User: What is the target, and where is its binding site?

Expert: It is a YHS domain-containing (seleno)protein from Geothrix. The site combines helical and loop residues, with aromatic and aliphatic side chains lying among polar and charged ones. All structures and binding effects here are computed, not measured.

User: The target sequence, possibly a single domain, is: MSRKIPTILFALGLITTGLLAHTATAMTPSARTMNLLGPNVGVEGYDPVSYWSEGGSKPMQGTIKLTYNHAGVNYRFVNEKNLETFKMSPERFLPQYGGYCAWAIGAINQRVDVNPNHYVIRDGKLYLFFSDANIVTHDFWKKDTVALIEKGDAAYGKLLAE

The starting design, a 92-residue minibinder, is: GEEELEALKMYKEALKLDLSGEEVIDIIVYLYIVVKRYGNEDILKVAHEMLKEFKKIAKDGDFSKEEKKEMEKLIKAIEEAVKEKEKELANQ

The predicted pose of the binder on its target:
């Protein structure tokens, strides 16, 4: 296929929207790319909407009774309103890098668990960080934020493609 | 577990390279996290080996005073975490 003969046919196939969009991205995350609590609970069981103004701008643990599966991951919510808000646009509210530590993905290309109460929203994106009594990885991330976002986006993109 | 152990072994070899102070600090921070979250006998063995290298690097390396101070602070935090984990494992 040296001439890329499918180019014209695939360009025409792009007019038929659904199938090519799904095949072009392979956007379904695996458990390998998602930071999961137990078998399949996202964001350590925290309500992903609660981080945002729509959910009160305060991270809160959701209840198992309000659960919604998105792309194989179970997300929990504080209330029905947040659950319905999430269902309309799930990817908008989810943390970057599958909910792994943004410093670790960007700085050392490693998957590290997080403290769900340590977060930053920047340019409409949610980032989570490891922290304990001695180390807050956000402190290292903010020293070179633009570069670490660029590296993290590239590293996580590669992880998704594997 | 095993994934973190393999990552530590890789970074231990990377310490042989001429790394920037920032790159060294990043590896030190990662070792701290691995010891605290996943510390087992194999991880702690590698941690002791890496701590020896970090102390040499911090002492001998061409880094700013601020970088050396941060490396020393983090090295102490790892030493404390290693001692704590060794105590926990001894009580099993």
């Amino acid at each position: 296929m040296s001439r890329k003969i499918p180019t014209i046919l695939f360009a025409l196939g792009l007019i038929t929207t659904g199938l090519l969009a799904h095949t072009a991205t392979a956007m379904t995350p695996s458990a390998r790319t998602m930071n999961l609590l137990g078998p399949n609970v996202g964001v350590e069981g925290y309500d992903p909407v609660s981080y945002w103004s729509e959910g009160g701008s305060k991270p809160m643990q959701g209840t198992i009774k309000l659960t919604y599966n998105h792309a194989g991951v179970n997300y929990r919510f504080v209330n029905e309103k947040n659950l319905e808000t999430f269902k309309m646009s799930p990817e908008r509210f989810l943390p970057q890098y599958g909910g792994y530590c943004a410093w670790a993905i960007g700085a050392i290309n490693q998957r590290v668990d997080v403290n769900p109460n340590h977060y930053v929203i920047r340019d409409g994106k949610l980032y989570l960080f490891f922290s304990d009594a001695n180390i807050v990885t956000h402190d290292f991330w903010k020293k070179d934020t633009v570069a670490l976002i660029e590296k993290g986006d590239a590293a996580y993109g590669k992880l998704l493609a594997e | 577990g095993e994934e973190e152990l393999e990552a530590l072994k890789m970074y231990k070899e990377a310490l042989k390279l001429d790394l920037s102070g920032e790159e060294v600090i990043d590896i030190i921070v990662y070792l701290y996290i691995v010891v605290k979250r996943y510390g087992n006998e194999d991880i702690l063995k590698v941690a002791h080996e890496m701590l020896k290298e970090f102390k040499k690097i911090a002492k001998d390396g061409d880094f700013s005073k601020e970088e050396k101070k941060e490396m020393e602070k983090l090295i102490k935090a790892i030493e404390e975490a290693v001692k704590e984990k060794e105590k926990e494992l001894a009580n099993q």

What do E3D, Y30W and L74R do to the binder?

Expert: They are predicted to weaken binding greatly, so the starting design remains the reference, the best so far. In helix 1, the shorter Asp3 loses the salt bridge to target Arg111. In helix 2, Trp30 still packs against target Ile108 and Gln110, but lacks tyrosine's Val112 contact and hydrogen bond to Gln110. In helix 4, Arg74 gives up leucine's contact with target Phe140, though it hydrogen-bonds to the Asn134 backbone.

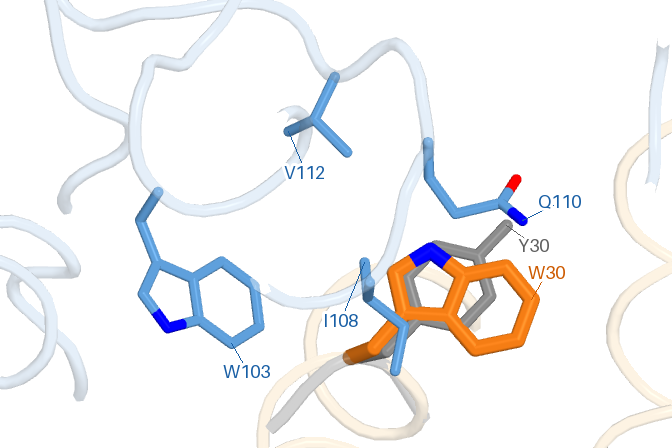
Y30W is shown with target Trp103, Ile108, Gln110 and Val112, with the old side chain gray, the new one orange and target residues blue. Only one of the repeated predictions is pictured each time, with dashes for its possible hydrogen bonds; the text counts only contacts that most of the models share.

User: How about A7V, Y30F and R37Y?

Expert: This variant scores below the reference, and its pose shifts. Val7 gains packing against target Gln110, but Phe30 has no hydroxyl to bond with that residue and also leaves Val112. Tyr37 keeps contact with target Phe130 while giving up arginine's salt bridge to Asp113. The lost polar interactions may outweigh the added packing.

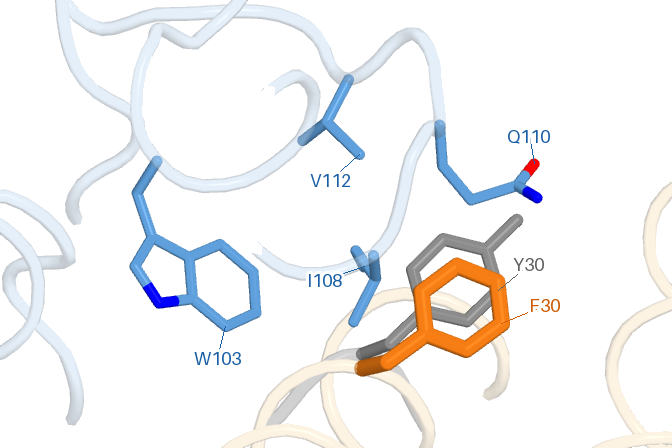
Y30F is shown with target Trp103, Ile108, Gln110 and Val112.

User: What happens with L17K, E41K and N91K?

Expert: Predicted binding is essentially unchanged, and the reference stays. These positions, in a loop, helix 3 and helix 4, make no steady target contact before or after, which probably explains why the added positive charge matters little.

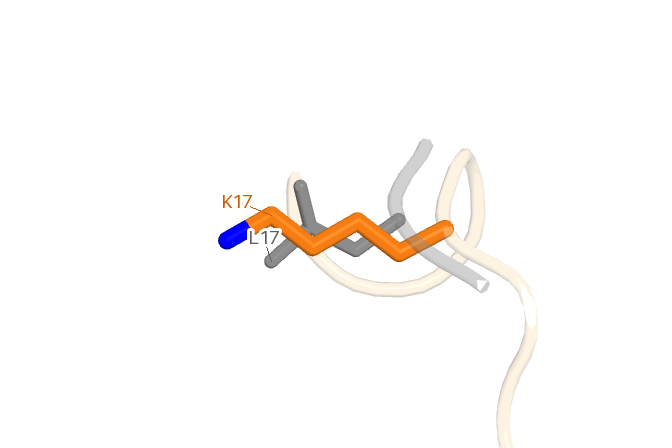
L17K is shown, with no target residue close enough to draw.

User: And E3R, E22V and A77I?

Expert: Predicted binding is improved, making this the new reference. Arg3 trades a salt bridge with target Arg111 for packing against it and a hydrogen bond to its backbone, despite their like charges. Val22 removes a negative charge near target Asp144, plausibly easing repulsion. The larger Ile77 reaches target Asn134, which alanine did not. Any of the three could account for the gain.

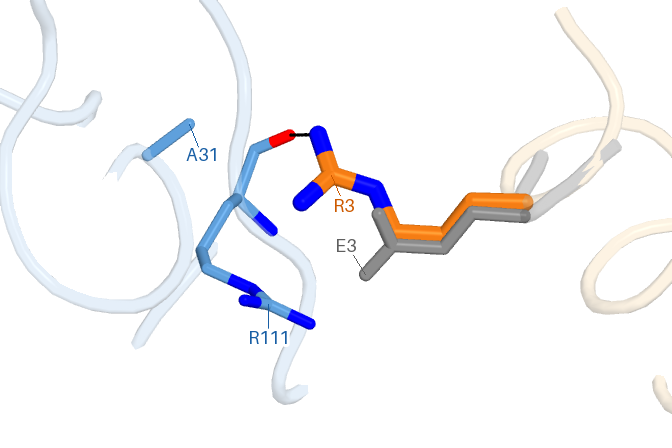
E3R is shown with target Ala31 and Arg111.

User: With those carried forward, what about D26R, Y30A and Y32E?

Expert: The combination is predicted to be strongly deleterious, and no reliable pose emerges. In the reference, binder Asp26 hydrogen-bonds to target Trp103, Tyr30 covers Ile108, Gln110 and Val112, and Tyr32 lies against Phe130, Asp132, Asn134 and Ile135. Removing both rings probably strips away much of the packing, and Glu32 could repel target Asp132.

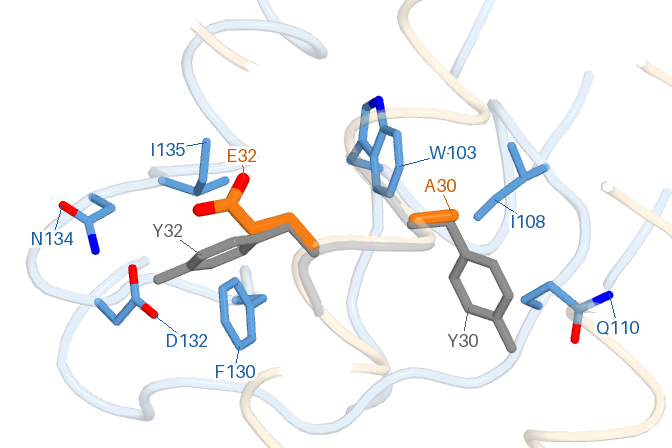
Y32E and Y30A are overlaid on the reference pose with target Trp103, Ile108, Gln110, Phe130, Asp132, Asn134 and Ile135.

User: How do R3F, R37E and E70V fare?

Expert: They score below the reference, with a shifted pose. Phe3 leaves target Arg111 for target Thr7. Glu37 puts a negative charge beside target Asp113, where arginine forms a salt bridge, and the uncharged Val70 loses helix 4's salt bridge to target Lys143. Poorer charge matching is a likely cause.

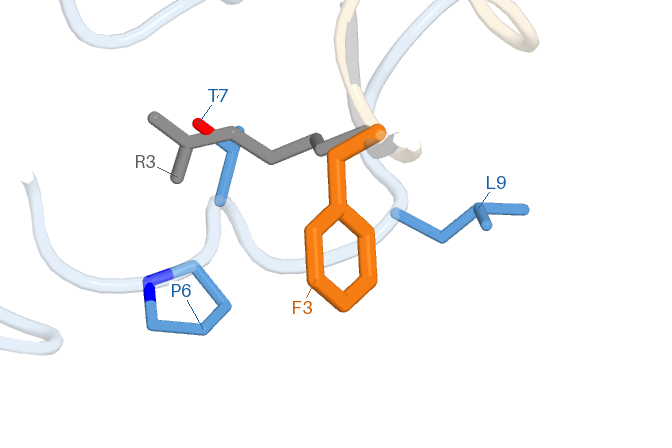
R3F is shown with target Pro6, Thr7 and Leu9.

User: What do A7S, V29F and E70T give?

Expert: Predicted binding is sharply reduced, and the binder cannot be placed with confidence. The reference's Val29 sits against target Trp103 and Phe140, where a rigid phenyl ring may not fit. Thr70 cannot form glutamate's salt bridge to target Lys143. Ser7 replaces an alanine that only grazes target Gln110.

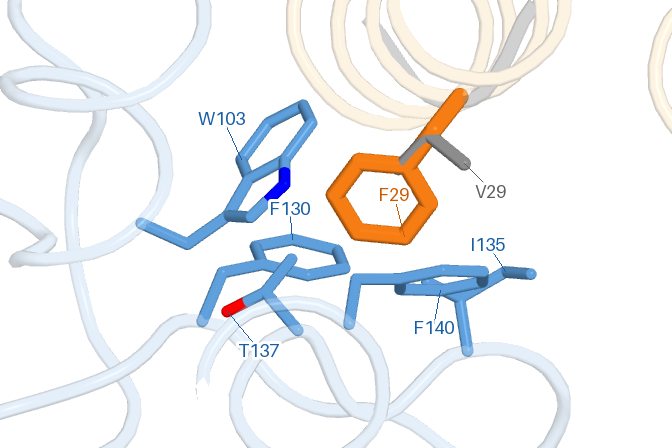
V29F is overlaid on the reference pose with target Trp103, Phe130, Ile135, Thr137 and Phe140.

User: What about R3M, I25Y and R37E?

Expert: These are predicted to weaken binding. Met3 only brushes target Arg111, and Tyr25, although larger than isoleucine, loses its packing against target Phe140. Glu37 still touches target Phe130 but cannot pair with Asp113. Binder Glu70 also loses its salt bridge to target Lys143.

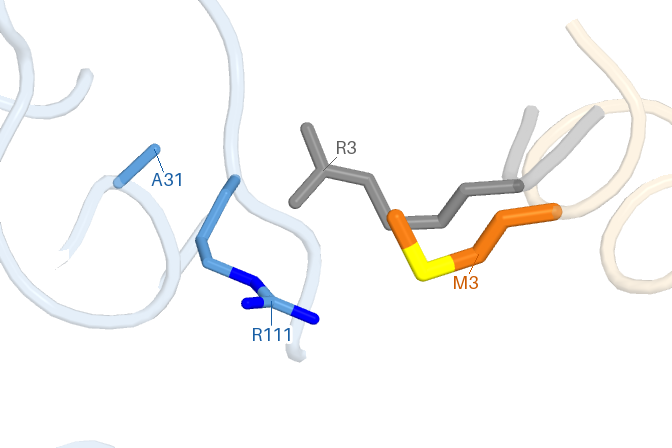
R3M is shown with target Ala31 and Arg111.

User: Suppose R3M comes with Y32F and E70K?

Expert: That set scores below the reference. Met3 makes no steady target contact. Phe32 preserves tyrosine's packing but loses the hydrogen bonds to target Asp132 and Asn134, suggesting a role for the hydroxyl. Lys70 packs against target Phe140 but brings a like charge to Lys143. A new salt bridge from binder Lys36 to target Asp132 apparently does not compensate.

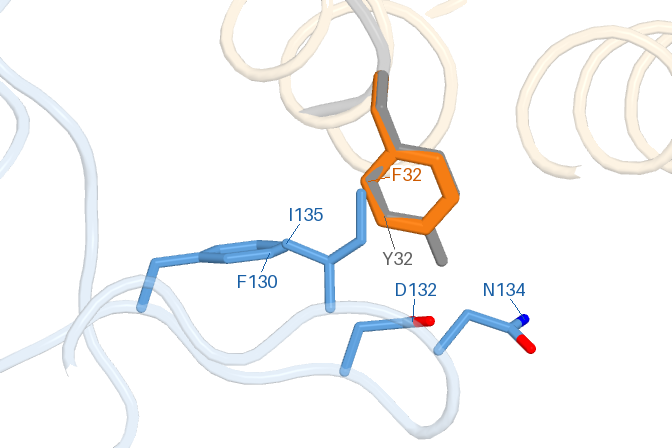
Y32F is shown with target Phe130, Asp132, Asn134 and Ile135.

User: What is the effect of A7L, Y30L and K36N?

Expert: The variant scores far below the reference, and the pose moves. Leu7 packs against target Gln110, but Leu30 retains only Ile108 of tyrosine's partners, and binder Arg3 loses hold of target Arg111. Asn36, like the lysine it replaces, hardly meets target Asp132. Leucine may be too short to span the patch that Tyr30 covers.

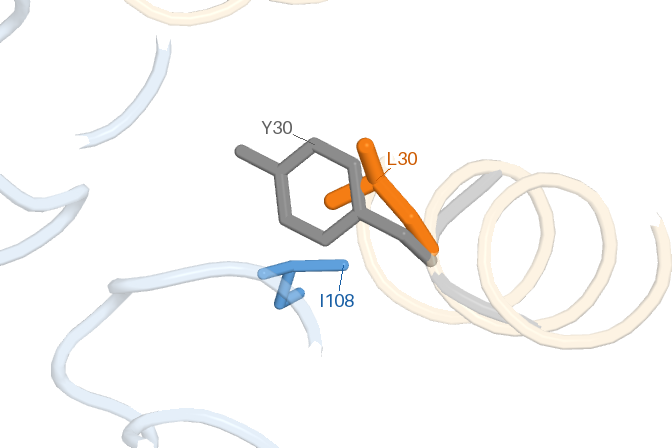
Y30L is shown with target Ile108.

User: And D26E, V29M and I77N?

Expert: Together they are predicted to be deleterious. Glu26 reaches target Ala107 but loses aspartate's hydrogen bond to Trp103. Met29 adds contacts with target Ile135 and Thr137, while Asn77 keeps the Asn134 contact. Binder Glu70 loses its salt bridge to target Lys143. Broader packing does not seem to replace these polar interactions.

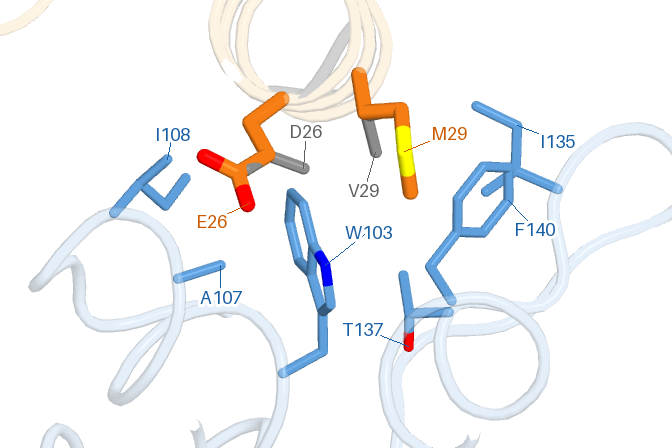
V29M and D26E are shown with target Trp103, Ala107, Ile108, Ile135, Thr137 and Phe140.

User: How does a round with D26N, Y32G and I33G turn out?

Expert: Predicted binding is greatly reduced, with no dependable pose. Asn26 removes the charge beside target Trp103. The glycines remove Tyr32's ring and Ile33's packing against target Val112 and Phe130, and their flexibility may also destabilize helix 2.

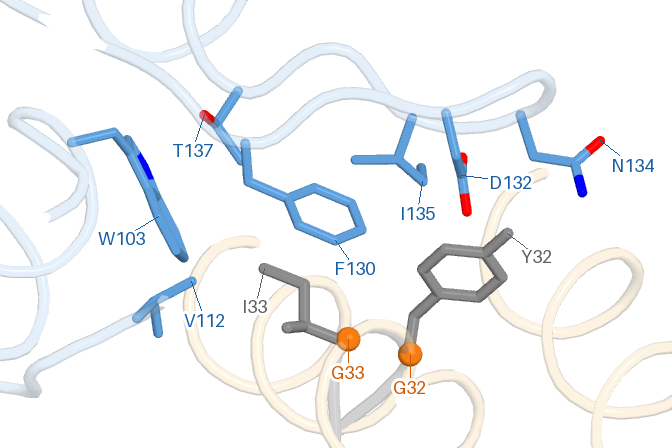
Y32G and I33G are overlaid on the reference pose with target Trp103, Val112, Phe130, Asp132, Asn134, Ile135 and Thr137.

User: What about Y11F, R37K and Y38F?

Expert: They are predicted to strengthen binding, and this design becomes the reference. Phe11 keeps packing against target Ile108 and Gln110 but drops the hydrogen bond to the Ile108 backbone. Lys37 preserves both the salt bridge to target Asp113 and the Phe130 contact. Phe38 loses a marginal contact with target Asp113, and binder Arg3 loses its bond to the target's Arg111 backbone. These contacts do not explain the gain.

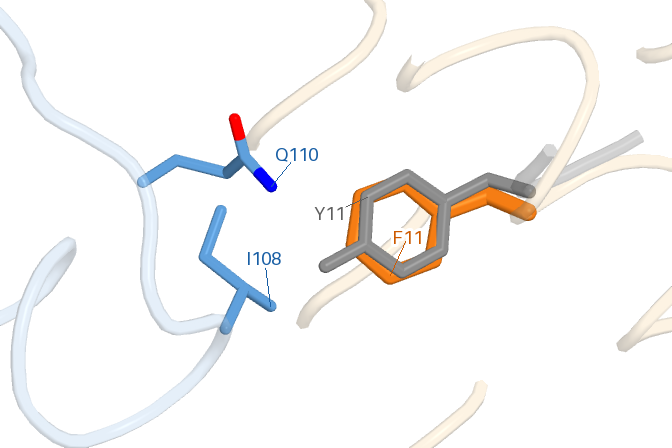
Y11F is shown with target Ile108 and Gln110.

User: From there, what do F11Y, Y32M and K36Y do?

Expert: They are predicted to be highly deleterious, leaving the pose uncertain. Tyr11, beside target Ile108, occurs in earlier references, so it is an unlikely main cause. Met32 lacks the ring and hydroxyl that engage target Phe130, Asp132 and Asn134, and Tyr36 replaces a positive charge near Asp132 with a bulky ring. Either could be responsible.

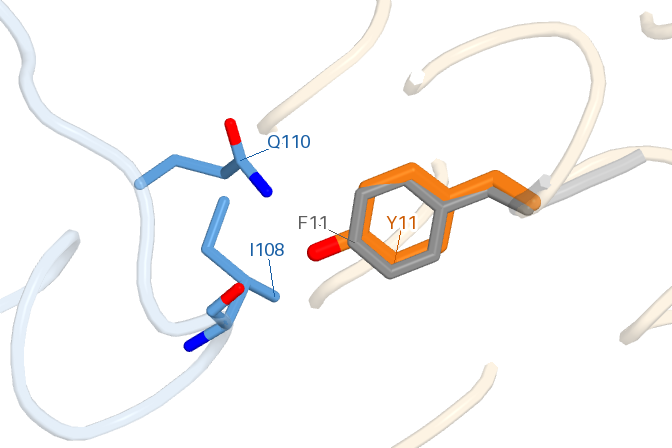
F11Y is overlaid on the reference pose with target Ile108 and Gln110.

User: And R3N, Y32V and I77S?

Expert: Predicted binding is reduced. The shorter Asn3 and Ser77 lose contact with target Arg111 and Asn134, respectively, and Val32 keeps only Ile135 of tyrosine's partners. Binder Lys36 now bonds to target Asp132 and Asn134, but Glu70 loses its salt bridge to target Lys143.

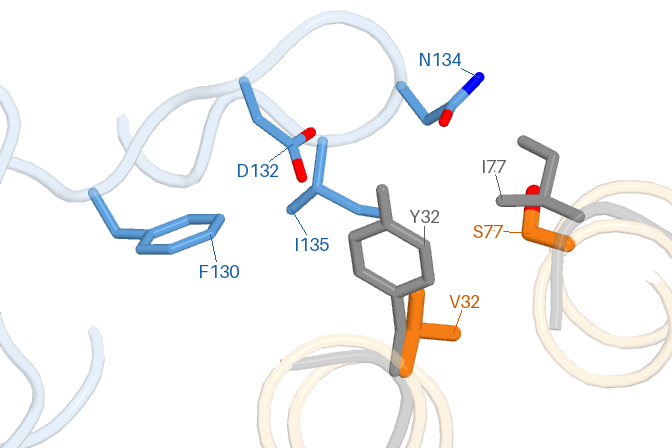
Y32V and I77S are shown with target Phe130, Asp132, Asn134 and Ile135.

User: Which design is best overall?

Expert: It is the one carrying E3R, E22V and A77I together with Y11F, R37K and Y38F. It scores far above the start, and its interface is predicted with confidence.

Its sequence is: GERELEALKMFKEALKLDLSGVEVIDIIVYLYIVVKKFGNEDILKVAHEMLKEFKKIAKDGDFSKEEKKEMEKLIKIIEEAVKEKEKELANQ

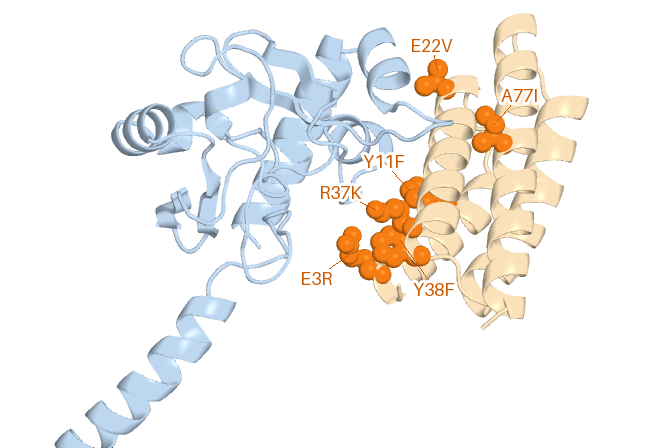
The final complex is shown with the target pale blue, the binder pale orange and side chains that differ from the start as orange spheres.

User: So what does this target want from a binder?

Expert: Substitutions come in groups, so individual preferences are inferred. The predictions favor an interface carried by helix 2, with Tyr30 and Tyr32 supplying both rings and hydroxyls, the first to target Ile108, Gln110 and Val112, the second to Phe130, Asp132, Asn134 and Ile135. Binder Ile25, Val29 and Ile33 provide compact hydrophobic packing against target Trp103, Val112, Phe130 and Phe140, and binder Asp26 hydrogen-bonds to Trp103.

Around that core, they favor a positive residue at binder position 37 for target Asp113, and glutamate at 70 for target Lys143. The best design also sets Arg3 against target Arg111, Phe11 against Ile108 and Ile77 against Asn134, and has no acid at 22 near Asp144. The predictions argue against replacing either central tyrosine, enlarging positions 25 or 29, putting glycines in helix 2, or removing or reversing the charges at 37 and 70.